The starting design is a 91-residue minibinder that lays one β-strand along a loop-rich surface of its target, a TlpA family protein disulfide reductase from Actinomycetes.

Target sequence: MSDARGRRATARGPLAGITVPCLGAPGTVDLAAALAGRPALLNVWASWCTPCREEIPVLNAYAELPDAVPVVGIDVRDDATSALGLLADLDTRYPSVVDTRGTLWAALQVPNAIPASYVLRPDGSIRRVASPMVFTDPGEVARTVQRYLAEP

Starting design: SNSDARVVLLRVEEIDGGLEYDLEIYIEKDGKVRKRLVRLEPLPVNEYVSDFTAYIEDDNGERSPYRFSVYRDVSIDQIIDVVVELVLALQ

A model of the two together, with the target as the first chain:
């Protein structure tokens, strides 16, 4: 889960110091601390969101590619039973957290519409994926992640 | 002049999934005005949750779909704001 370095060791970027529950597992995580120094793809989703439901299998397939960055789902404004049920139905194997208090929503400045994806860069900076809004194949995910990681 | 966006509602039509909108979005940047045609198609999941596809035409007439979901307490004006933000991000 989160490392022993704590918030101060990973206090970079807009997510620093935010702790959220894990979805489907006990405990909480500070995403900035857990992902410190590594790239990641963050995906804001909900079980009631039809394009999210269509996108999740694509992200799951991407996450299995040898060069994939870690993928983390962020479940928002959702019922936990429905969220877990969806992930089980889709055989989703990457982890999700739950934004129970809306703190990740605020920090990421999530628009009024989902899905929304974000590329976390190793320095802790975050880029919102403007296009595509909904990923349709794992190659597209890979190319998009690499594009945002290559930006200066 | 700075970037700015103005929305003109061209058409509202009731379809089987709700109200469909045709919009012209005018983007004003440094004295130049560009126009983007948008069709916003609803696909309601239930009374309080709606799925939308925004079909956005570029200068060449090519349409690209952008799908999203909104939840309770999001008005049509707020949905149009999402579309405007998307159009601006695509410039």

All structures here are predicted, and every binding outcome is inferred from them rather than measured.

The binder's fifth strand supplies most of the interface. Its Arg67, Phe68, Ser69, Val70 and Tyr71 run across target residues that include Trp48, Pro51, Ala113 and Met133. From the binder's fourth strand, Val49 rests on the target's Trp48 and Asp51 hydrogen-bonds to Thr50, while Val82 in the binder's helix meets the target's Asn112 and Ala113. Each round tests one mutation against the parent sequence, the best design so far.

In the first round, F68K produces weaker predicted binding. The binder's Phe68 packs against the target's Ala113 and Met133, whereas the lysine variant cannot be placed confidently on the target. A flexible, charged side chain is probably a poor substitute for an aromatic ring on this nonpolar patch.

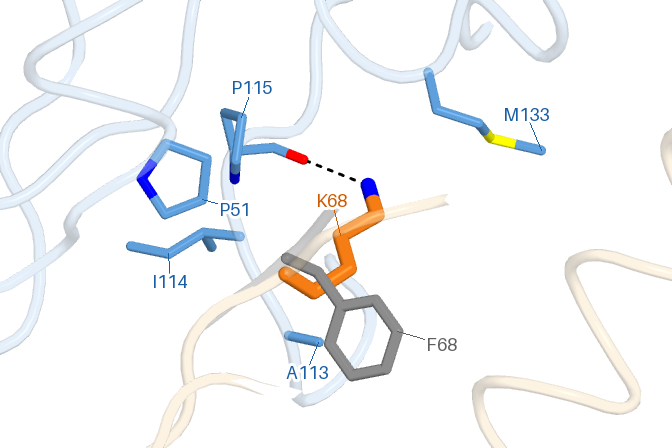
F68K near the target's Ala113 and Met133, with the old side chain in gray, the new one in orange and target residues in blue. Throughout, dashed lines are the polar contacts of just the one model drawn; the discussion ignores those that don't recur across predictions.

As a result of R67Q, predicted affinity falls. The binder's Arg67 lies against the target's Pro51 and forms a salt bridge with Glu54; with glutamine, no reliable binding arrangement emerges. Glutamine is shorter and neutral, so the loss of charge, reach or both may be responsible.

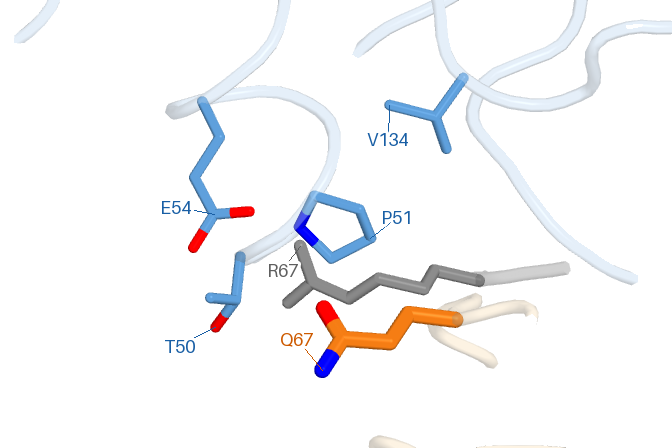
R67Q with the target's Thr50, Pro51, Glu54 and Val134.

In modelled binding, the S69M variant is severely impaired. The binder's Ser69 sits against the target's Trp48 and Cys49, and its backbone hydrogen-bonds to the backbone of Ile114. With methionine, the position of the binder becomes uncertain. Backbone pairing requires a close approach, which a long side chain could obstruct.

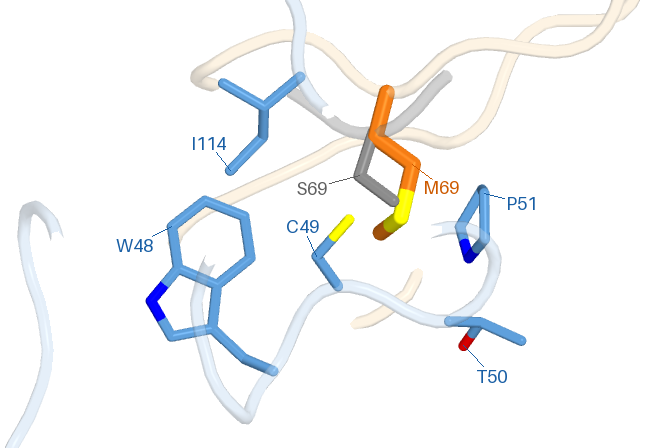
S69M with the target's Trp48, Cys49 and Ile114.

For the V70A variant, the computed strength of binding grows. Valine and alanine at this binder position both contact the target's Ala113, so the gain comes without a new partner. The smaller side chain may let the strand settle more comfortably against the target loop. V70A enters the parent sequence.

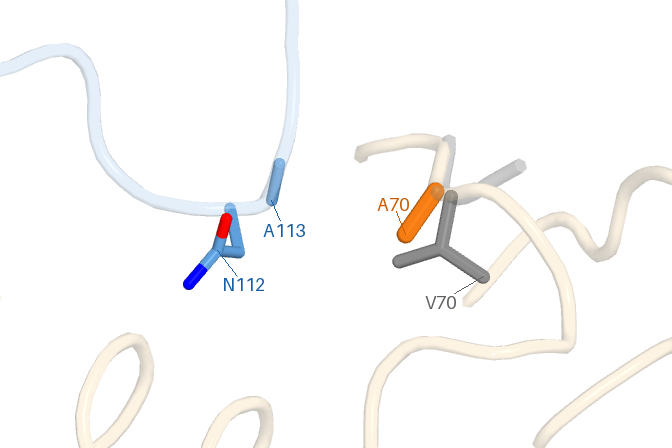
V70A beside the target's Asn112 and Ala113.

Variant S69V is predicted to behave as a badly compromised binder. Serine's fit against the target's Trp48, Cys49 and Ile114 again gives way to an unresolved complex. Both methionine and the compact but branched valine are bulkier than serine, which suggests a tight space, although both also lack its hydroxyl group.

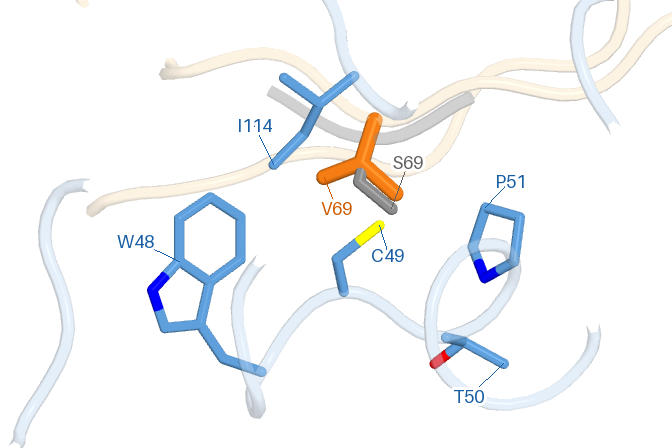
S69V with the target's Trp48, Cys49 and Ile114.

L90M leaves predicted binding essentially unaltered. Leu90, near the end of the binder's helix, only grazes the target's Ser131, and methionine makes no lasting contact. This peripheral position appears to contribute little with either side chain, and leucine is retained.

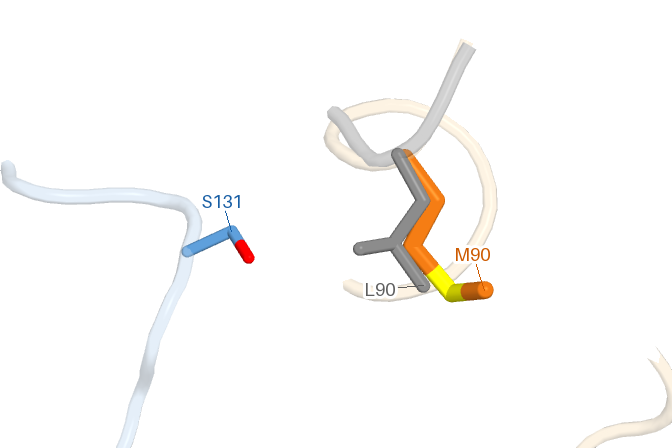
L90M near the target's Ser131.

With Q78Y, some predicted affinity is lost. Glutamine and tyrosine at this position in the binder's helix each make only marginal contact with the target's Asn112. The ring adds bulk without finding a new partner, but the contacts do not explain the decline.

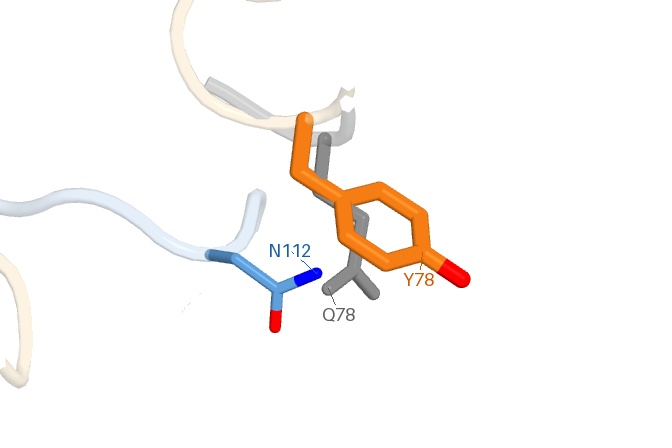
Q78Y near the target's Asn112.

The modelled binding of the E85D variant is about unchanged. In the parent sequence, the binder's Glu85 forms a salt bridge with the target's Arg128, which the shorter aspartate scarcely reaches. The bridge therefore seems to add little, as is common for ion pairs exposed to water. Glutamate stays.

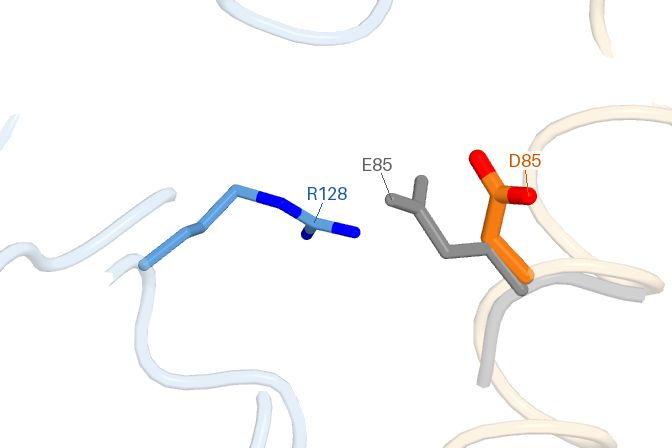
E85D with the target's Arg128.

For the Y71L variant, the predicted strength of binding grows substantially. The binder's Tyr71 packs against the target's Trp48 and Arg77 and hydrogen-bonds to the Arg77 backbone. Leucine gives up that bond but keeps both packing partners, and the binder's Val82 gains contact with the target's Asn112. A smaller aliphatic side chain may fit better beside the tryptophan ring and the arginine's hydrocarbon stem, outweighing the lost bond. Y71L is carried forward with V70A.

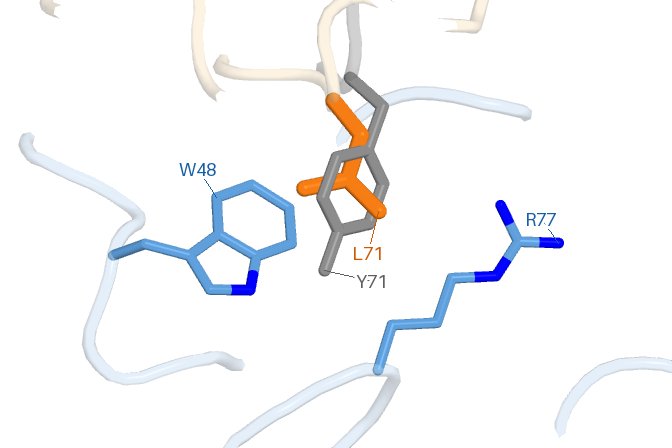
Y71L with the target's Trp48 and Arg77.

Variant L86Q is predicted to be an improved binder. Leu86, in the binder's helix, only brushes the target's Ala130 and Met133. Glutamine packs against Met133 and hydrogen-bonds to both Arg128 and the backbone of Ala130, while the binder's Glu85 loses its salt bridge to Arg128. The amide appears to suit this partly polar edge, and the lost bridge agrees with the tolerance of E85D. L86Q joins the parent sequence.

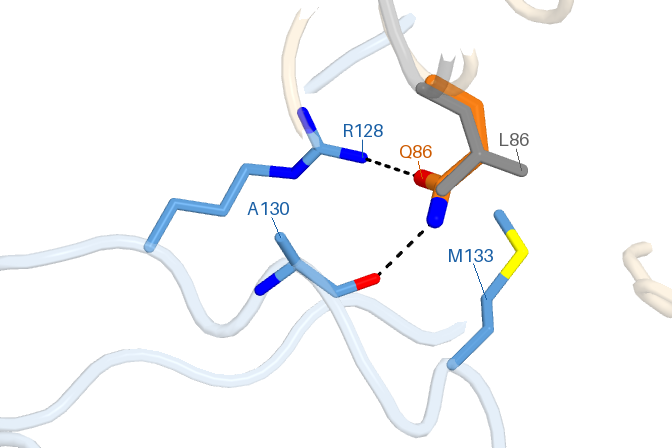
L86Q with the target's Arg128, Ala130 and Met133.

R63E produces much the same predicted binding as the parent sequence. The position belongs to the binder's fifth strand, but neither arginine nor glutamate stays in contact with the target, which probably explains why a charge reversal is tolerated. The mutation is not kept.

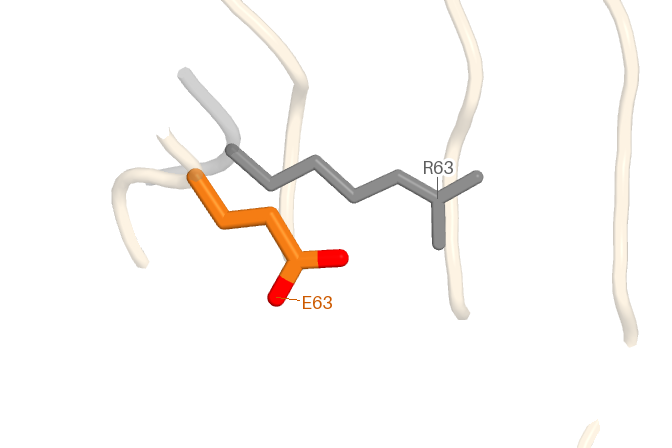
R63E, with no target residue close enough to be drawn.

As a result of S50H, computed affinity declines. Neither serine nor histidine at this binder position holds a steady contact with the target, so direct interactions offer no explanation. The larger side chain might disturb the strand that presents the binder's Val49 and Asp51.

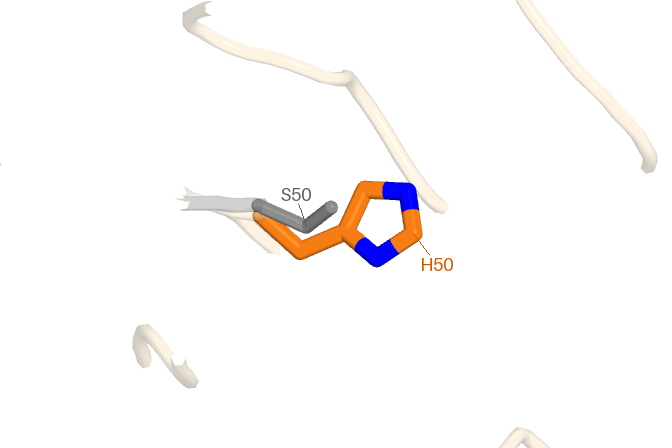
S50H, with no target residue near enough to be shown.

In predicted binding, the A70V variant is impaired. The restored valine still touches the target's Ala113, but the binder's Val82 loses contact with the target's Pro111. Alanine is thus preferred in this background too, perhaps because extra bulk holds the binder's helix away from the target loop.

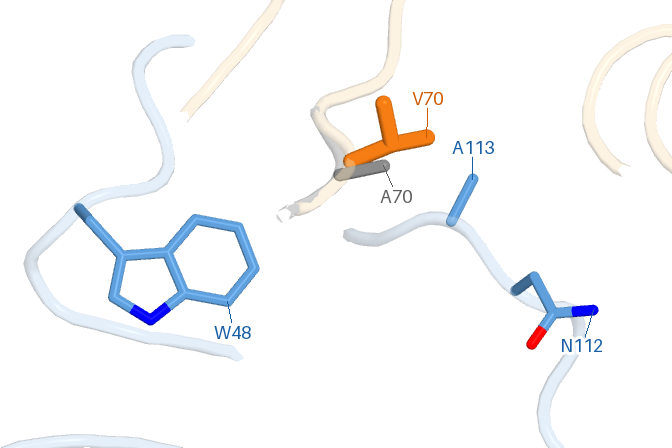
A70V with the target's Trp48, Asn112 and Ala113.

For the A70L variant, the expected strength of binding shrinks sharply. Where the binder's Ala70 rests on the target's Ala113, leucine yields no dependable model of the complex. The order of alanine, then valine, then leucine follows increasing size and points to limited room.

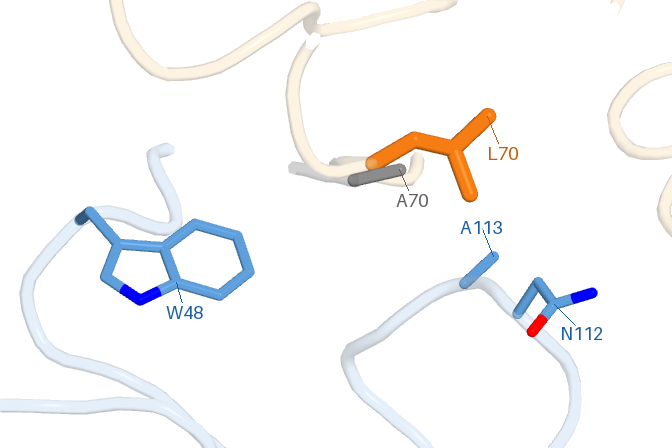
A70L with the target's Trp48, Asn112 and Ala113.

Variant V33T is predicted to bind about as well as the parent sequence. Neither valine nor the similarly shaped threonine engages the target from the binder's third strand. A salt bridge appears elsewhere, between the binder's Asp73 and the target's Arg77, but brings no clear benefit, and valine is retained.

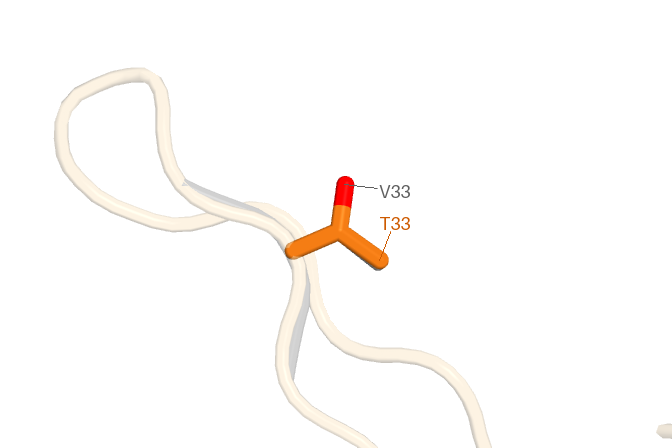
V33T, with no target residue within drawing range.

The best design overall combines V70A, Y71L and L86Q. It is predicted to bind far better than the starting design, with a confidently modelled interface.

Final design: SNSDARVVLLRVEEIDGGLEYDLEIYIEKDGKVRKRLVRLEPLPVNEYVSDFTAYIEDDNGERSPYRFSALRDVSIDQIIDVVVEQVLALQ

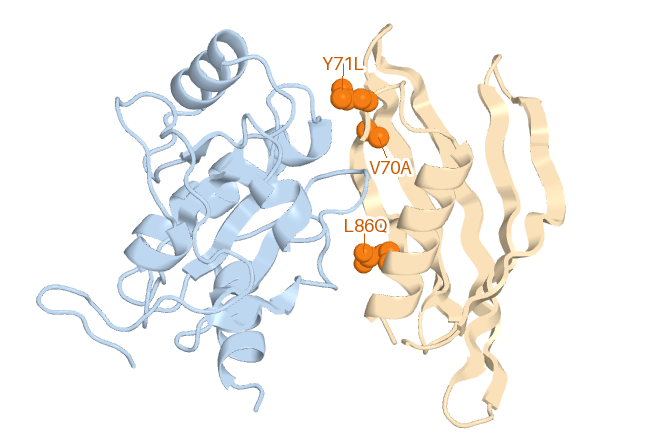
The final complex, with the target in pale blue, the binder in pale orange and side chains that differ from the start as orange spheres.

The predictions favor a closely fitting strand, with binder positions 67 to 71 carrying the interface. Arg67 supplies a long, positive side chain for the target's Glu54, and Phe68 a hydrophobic ring for Ala113 and Met133. Serine is preferred at 69, where the backbone pairs with the target's Ile114, and alanine at 70, against Ala113. At 71, leucine suits the target's Trp48 and Arg77 much better than tyrosine. The binder's helix adds support through Val82 on the target's Pro111, Asn112 and Ala113, and through the amide of Gln86, which bonds to Arg128 and the Ala130 backbone.

The predictions weigh most heavily against added bulk at binder positions 69 and 70. They also disfavor lysine at 68, glutamine at 67, histidine at 50 and tyrosine at 78, while the substitutions tested at 33, 63, 85 and 90 make little difference.